Biochemist: Which surface of the target, a BrnT family toxin from Acidobacteriota, does this nanobody cover?

The target sequence is MKFEWDATNVSHIARHKVTPDEAEQALRNDPFDLCYEMVGGEERWTSIGHADNLRVLLLVWTLRGEEVVRVVTARGASKTAGRVYLREKGFGL

The starting binder is QVQLQESGGGLVQAGGSLRLSCAASGITLRGKQVAWYRQTPGKQRERIAIINMILLTKYVDSVKGRFTISRDDAKNTMYLQMNSLIPEDTAVYYCNLTPRRGLRRENFWGRGTQVTVSS

Computed backbone of the complex, before any changes:
């Protein structure tokens, strides 16, 4: 899994206090997909995952080609969504 | 082998209700987004409802307030409760599962169940 980062998407997720490293970790740590859409011929995924320190993130991402992930936005998950996520992953139950 | 099997379709009078079921085998629904689609002859298949692992639901406007998607992960089954049916709801209804393996989307469909709403 490779990632496309530039100043635009790095600064966008920074507004929600998310770093590229946290976003990459959340997508590598076997996330759950919450939504899939095809928008103008481009796949768009919404996923919930955790960084290595167990911070739970909500991520919107797309594919560039077959192997490159571009994160469109990312932010901390709500308390409710985070609790459900951690329970399903077995962290705390 | 993944299989999705719909049931509960049939003929119903306008204003009536039906409950569709979709049983999954060869794959678990737990942790996955599940969806209902419908298709009328000559038109593309339309996604009408989704529910994800955090129980967040989305509906198309034409069914919102009348249809309710739900899941029972212990029974590996998803449901569509359809109330206040109108003739425009006449279609073949399909359950759908789109798990992701790495970056590749898989796409599994049931065989469909006919719903016919008479005026």
């Amino acid at each position: 899994m490779k990632f496309e980062w530039d100043a635009t998407n790095v600064s966008h997720i920074a507004r929600h206090k998310v770093t590229p490293d946290e976003a990459e970790q959340a997508l590598r740590n076997d996330p759950f997909d919450l939504c899939y859409e095809m928008v103008g011929g481009e796949e768009r995924w919404t996923s919930i995952g955790h960084a290595d320190n167990l911070r739970v993130l909500l991520l919107v991402w797309t594919l560039r080609g077959e192997e490159v992930v571009r994160v469109v936005t990312a932010r901390g998950a709500s308390k409710t969504a985070g609790r459900v996520y951690l329970r399903e992953k077995g962290f705390g139950l | 082998q993944v299989q999705l099997q719909e049931s509960g379709g049939g003929l119903v009078q306008a204003g009536g209700s039906l409950r569709l079921s979709c049983a999954a085998s060869g794959i678990t629904l737990r942790g996955k987004q599940v969806a209902w689609y419908r298709q009328t002859p000559g038109k593309q298949r339309e996604r009408i409802a989704i529910i994800n692992m955090i129980l967040l639901t989305k509906y198309v406007d034409s069914v919102k307030g009348r249809f309710t998607i739900s899941r029972d992960d212990a029974k590996n089954t998803m449901y569509l409760q359809m109330n206040s049916l109108i003739p425009e709801d006449t279609a073949v209804y399909y359950c759908n599962l789109t798990p992701r393996r790495g970056l590749r989307r898989e796409n599994f469909w049931g065989r469909g169940t006919q719903v016919t709403v008479s005026s």

Structural biologist: It covers strands bearing the target's F32, D33, L34, Y36, W45, W61, L63 and V69, plus helical residues A81, V84 and E88. Numbering is sequential along each chain, with no antibody scheme. Every structure and binding effect here is a computational prediction rather than a measurement.

Biochemist: Take the starting binder as the template, meaning the best design so far. Is its R100Y mutant predicted to bind more weakly or more strongly?

Structural biologist: Far more weakly, the prediction says. R100, in CDR3, forms a salt bridge with the target's D33 and lies against W45 and W61. Tyrosine cannot supply that charge, and the mutant finds no reliable placement.

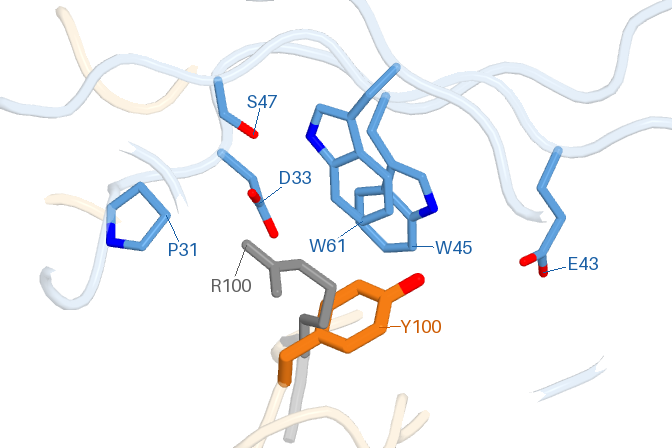
R100Y, laid onto the template's pose near target D33, W45 and W61, with the old side chain gray, the new one orange and target residues blue. The close-ups each come from a single predicted structure, whose polar contacts are dashed; some don't hold up in repeat predictions, and the text doesn't count them.

Biochemist: If G31K+P99A+R105A were the only difference, would predicted binding stay the same?

Structural biologist: No, it is predicted to increase, and this becomes the template. In CDR1, G31 grazes the target's F32, while K31 has no lasting contact. In CDR3, A99 brushes W45, where proline had no steady partner. A105 keeps arginine's packing on Y36 and W45 and adds a backbone hydrogen bond to E43. The binder's Q33 and T98 also engage Y36. No single substitution can take the credit.

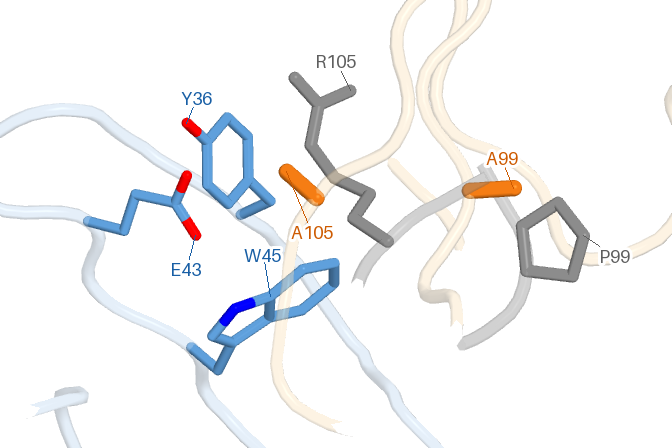
R105A and P99A beside target Y36, E43 and W45.

Biochemist: Does M53V impair binding?

Structural biologist: Yes, in the model it does. M53, in CDR2, touches the target's D33, L34 and W45, and shares a backbone hydrogen bond with L34. Valine trades all that for contact with F32, probably because it is short and branched. Added packing elsewhere does not compensate.

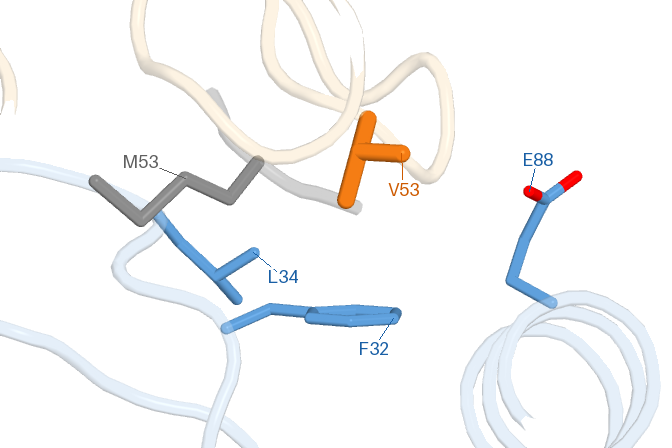
M53V near target F32, L34 and E88, with the old binder laid onto the new pose.

Biochemist: Is the interaction likely to be reinforced by R100F?

Structural biologist: No, it is predicted to be badly undermined. A phenyl ring might seem suited to the target's W45 and W61, but it offers D33 nothing in place of the salt bridge, and no convincing pose emerges.

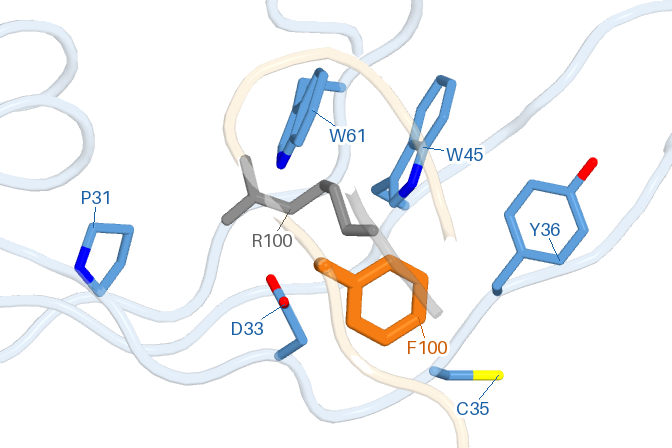
R100F beside target D33, W45 and W61.

Biochemist: Is the I54F+T98I+L103E mutant predicted to bind more tightly than the template?

Structural biologist: No, much less tightly, as modelled. F54, in CDR2, extends its contacts from the target's L34 to I48 and V84, and I98 adds W45 to Y36. But L103, in CDR3, rests against M1, W61, L63, E67 and V69, and glutamate keeps only M1 and L63. I suspect the acid in that largely hydrophobic patch, though the effects cannot be separated.

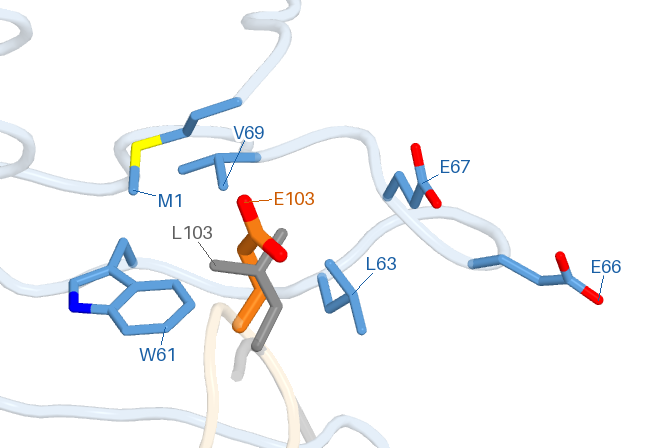
L103E among target M1, W61, L63, E67 and V69.

Biochemist: Is A105N expected to be a gain-of-affinity substitution?

Structural biologist: No, predicted affinity falls sharply. Asparagine still meets the target's Y36 and W45, but the backbone hydrogen bond to E43 disappears. A larger side chain may hold the loop away from that partner.

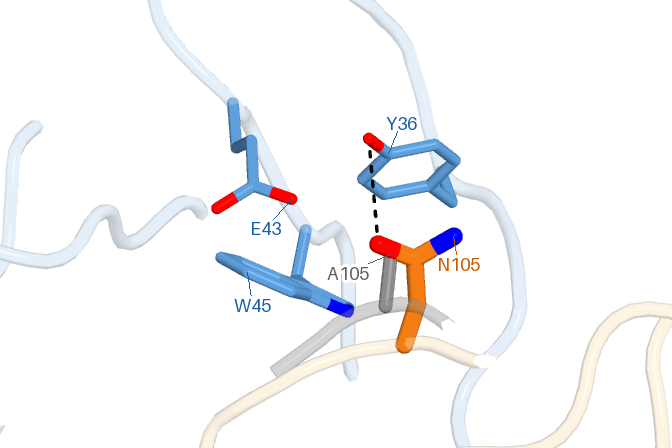
A105N beside target Y36, E43 and W45.

Biochemist: Would N52T+T98S+A105D be expected to bind more weakly than the template, or more strongly?

Structural biologist: Far more weakly, going by the prediction. In the template, N52 of CDR2 touches the target's C35, T98 touches Y36, and A105 bonds to E43. The mutant has no dependable pose. An aspartate near E43 could be repelled, but any of these substitutions may contribute.

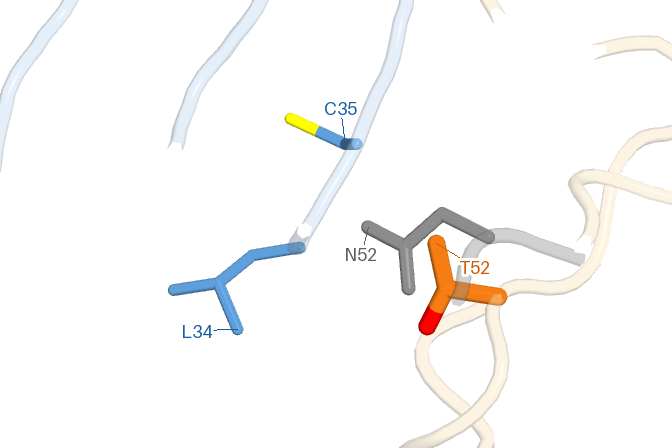
N52T, laid onto the template's pose, near target L34 and C35.

Biochemist: With L103V alone, would binding remain the same?

Structural biologist: No, it is expected to decrease. Valine holds the target's W61 and L63 but lets go of M1, E67 and V69. It is hydrophobic, yet apparently too short to span the patch.

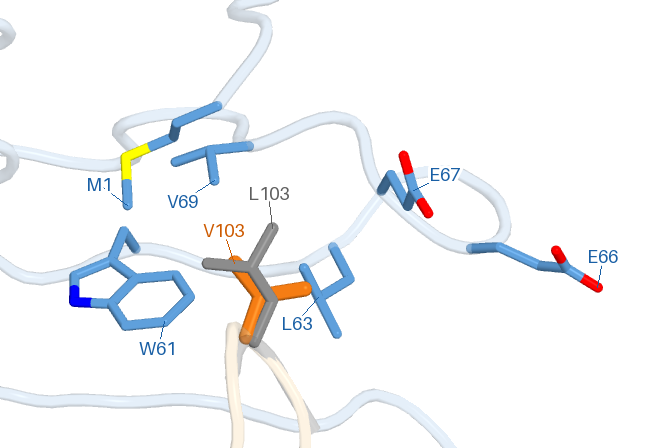
L103V among target M1, W61, L63, E67 and V69.

Biochemist: Does L103F impair binding?

Structural biologist: Yes, predicted binding suffers. Phenylalanine keeps the target's M1, W61, L63 and V69, losing only E67. The contacts hardly explain the drop; perhaps a flat ring fits less well than leucine.

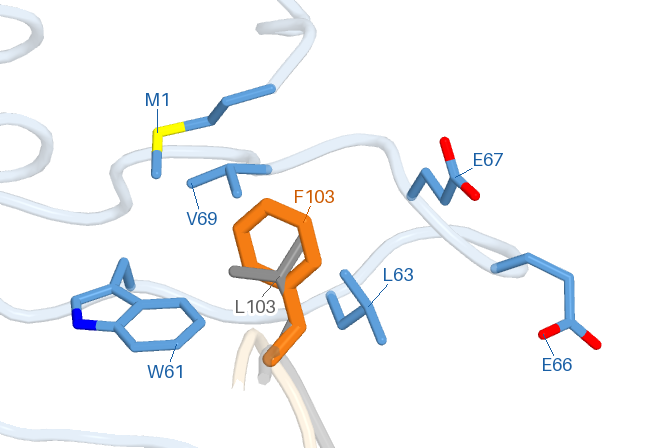
L103F among target M1, W61, L63, E67 and V69.

Biochemist: Is L103R likely to reinforce the interaction?

Structural biologist: No, it is expected to weaken it greatly. Arginine retains only the target's L63 and makes no salt bridge with nearby E66 or E67, despite their opposite charge. The patch seems to favor nonpolar packing, and new contacts from the binder's I54 and T98 do not offset the loss.

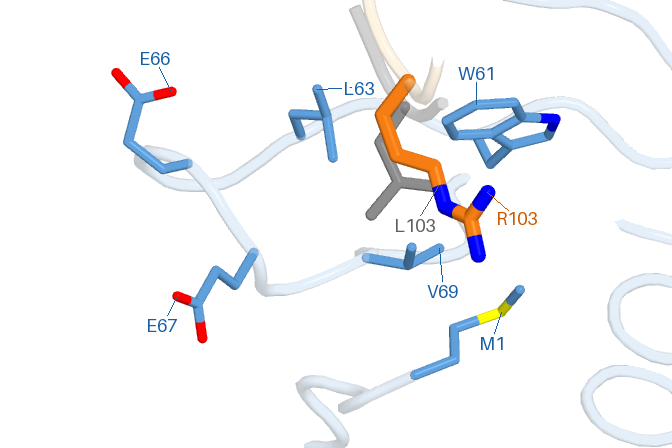
L103R near target W61, L63, E66 and E67.

Biochemist: Is the R100N mutant predicted to bind more tightly?

Structural biologist: No, the prediction is far looser binding, with no settled pose. Asparagine is polar but short and neutral, so it probably replaces neither arginine's pairing with the target's D33 nor its reach along the tryptophans.

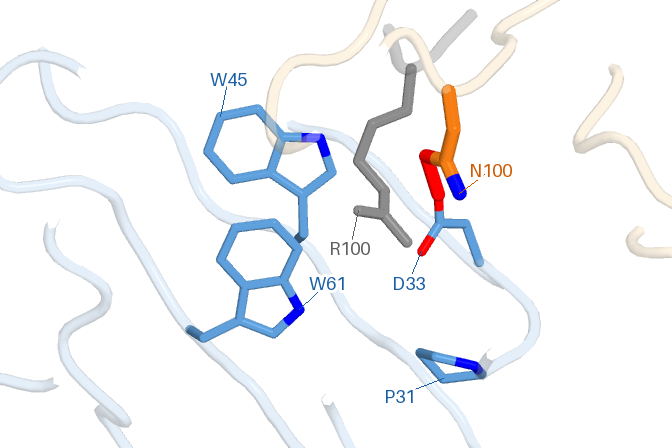
R100N beside target D33, W45 and W61.

Biochemist: On the present template, is R100Y a predicted gain-of-affinity substitution?

Structural biologist: No, it greatly reduces computed affinity, as it did in the starting binder. Again there is no trustworthy pose. The contacts gained since then apparently cannot make up for losing arginine against the target's D33, W45 and W61.

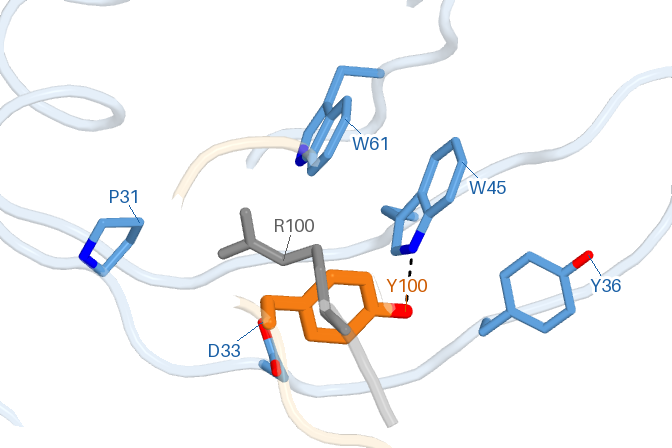
R100Y near target D33, Y36, W45 and W61.

Biochemist: Would L103D be expected to bind more weakly or more strongly?

Structural biologist: Much more weakly, as computed. Leucine's packing gives way to no clear placement at all. Aspartate would put a short, charged side chain against the target's W61, L63 and V69, close to acidic E66 and E67, which is plausibly costly on both counts.

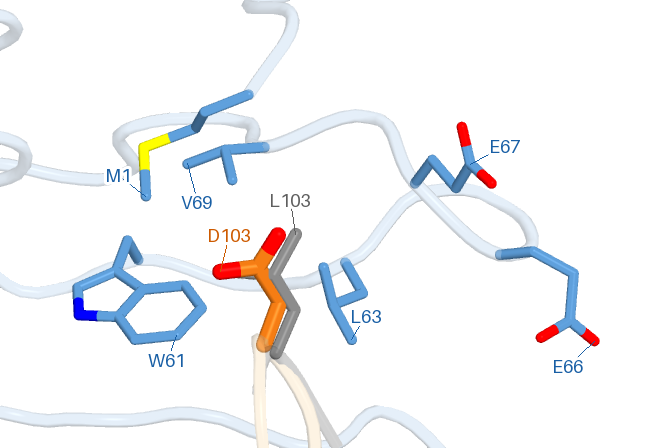
L103D near target W61, L63, E66, E67 and V69.

Biochemist: If I54V+T98L+L103K were the only difference, would binding hold steady?

Structural biologist: No, it is predicted to fall steeply. The substitutions alter side chains resting on the target's L34, on Y36 and on the patch around L63, respectively, and the model cannot place the mutant with confidence. Lysine fits the pattern of charges faring poorly at 103, but is not isolated here.

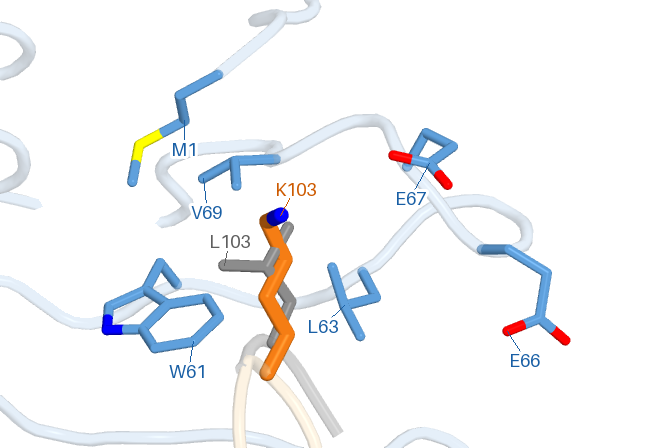
L103K among target M1, W61, L63, E67 and V69.

Biochemist: Does A105I impair binding?

Structural biologist: Yes, severely, according to the prediction. Like asparagine, isoleucine stays against the target's Y36 and W45 but loses the backbone hydrogen bond to E43. The original arginine lacked that bond too, suggesting that size matters more than polarity.

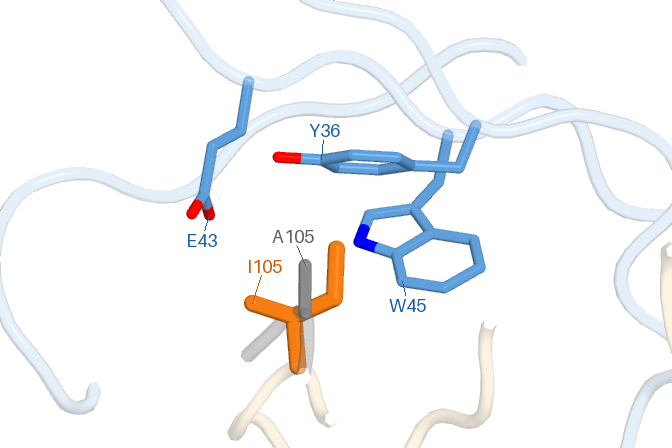
A105I beside target Y36, E43 and W45.

Biochemist: Is the interaction likely to be reinforced by R104S?

Structural biologist: No, the prediction leaves it about as it is, so the template stays. R104, in CDR3, leans on the target's L63, while serine only skims L63 and W45. This arginine has no salt bridge to lose, which may explain the tolerance.

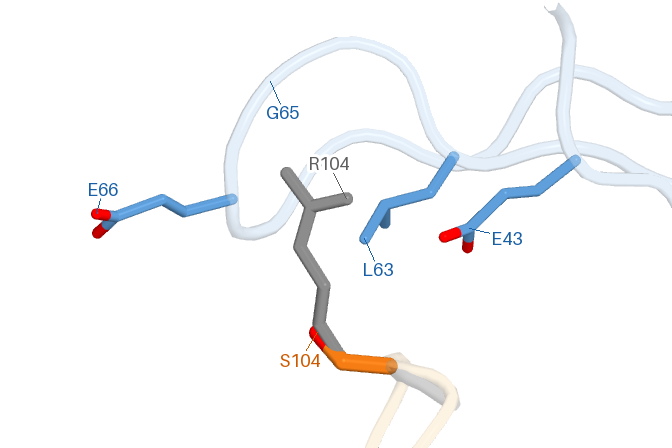
R104S near target E43, L63 and E66.

Biochemist: Is the K32H mutant predicted to bind more tightly than the template?

Structural biologist: Yes, more tightly in the model, and it becomes the template. The binder's K32, in CDR1, has no persistent contact, and histidine just grazes the target's D33. Elsewhere, I54 gains packing on A81 and T98 on W45. So light a touch explains little; the benefit may come indirectly, through how the loops sit.

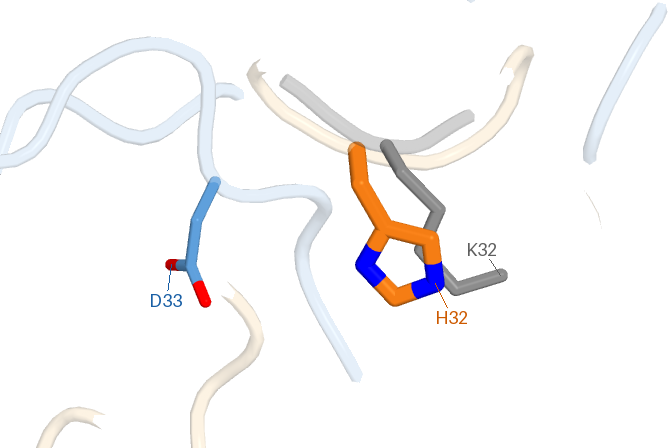
K32H near target D33, with the old binder laid onto the new pose.

Biochemist: With H32 in place, is M53V expected to be a gain-of-affinity substitution?

Structural biologist: No, it again lowers predicted affinity. Methionine now reaches the target's F32, Y85 and E88, whereas valine touches only F32, and the binder's I54 loses A81. Methionine's partners vary between models, but both comparisons suggest that its reach is useful.

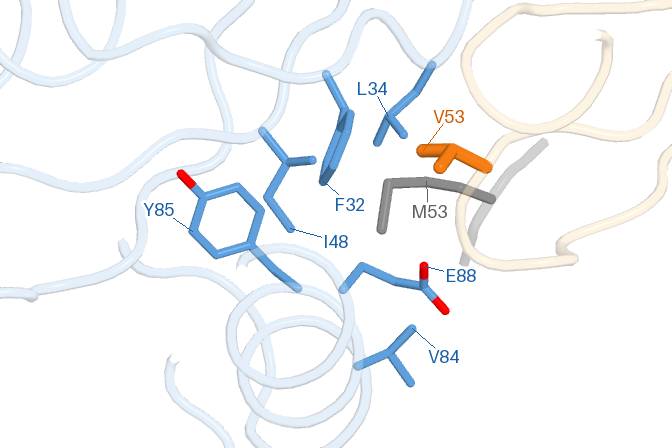
M53V near target F32, Y85 and E88.

Biochemist: Which design comes out best overall?

Structural biologist: The one carrying G31K+K32H+P99A+R105A. It is predicted to bind far better than the starting binder, though its modelled interface is only moderately certain.

Its sequence is QVQLQESGGGLVQAGGSLRLSCAASGITLRKHQVAWYRQTPGKQRERIAIINMILLTKYVDSVKGRFTISRDDAKNTMYLQMNSLIPEDTAVYYCNLTARRGLRAENFWGRGTQVTVSS

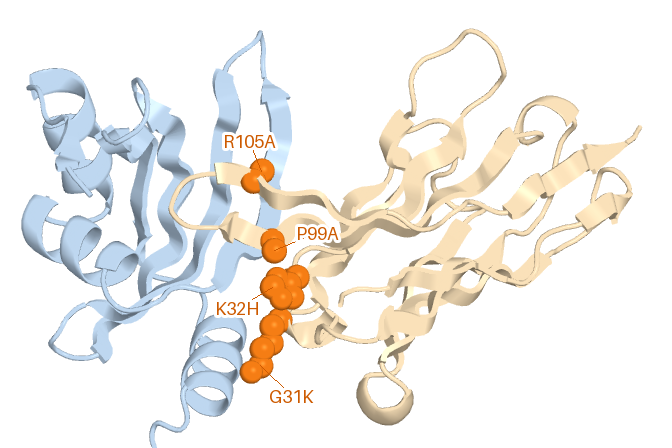
The whole final complex, with the target pale blue, the binder pale orange and side chains that differ from the start as orange spheres.

Biochemist: So what does this target want from a binder?

Structural biologist: The predictions favor a CDR3 matched closely to the target's strands. They favor arginine at 100, pairing with the target's D33 while lying against W45 and W61, and leucine at 103, spanning the patch around W61, L63 and V69. At 105 they favor alanine against Y36 and W45, while 104 tolerates serine.

In CDR2 they favor a long, flexible methionine at 53, and in CDR1 histidine over lysine at 32. The final model also has the binder's I54 against the target's L34, A81 and V84, and salt bridges from R30 to the target's E88 and from framework R47 to E37. The binder's Q33, R47 and N52 hydrogen-bond to the target's backbone at Y36 or L34. None of those supporting positions is changed on its own, so their importance is less certain.

The predictions argue against aromatic or short neutral replacements at 100, charges at 103, and asparagine or isoleucine at 105. Valine at 53, and valine or phenylalanine at 103, carry smaller but clear predicted costs.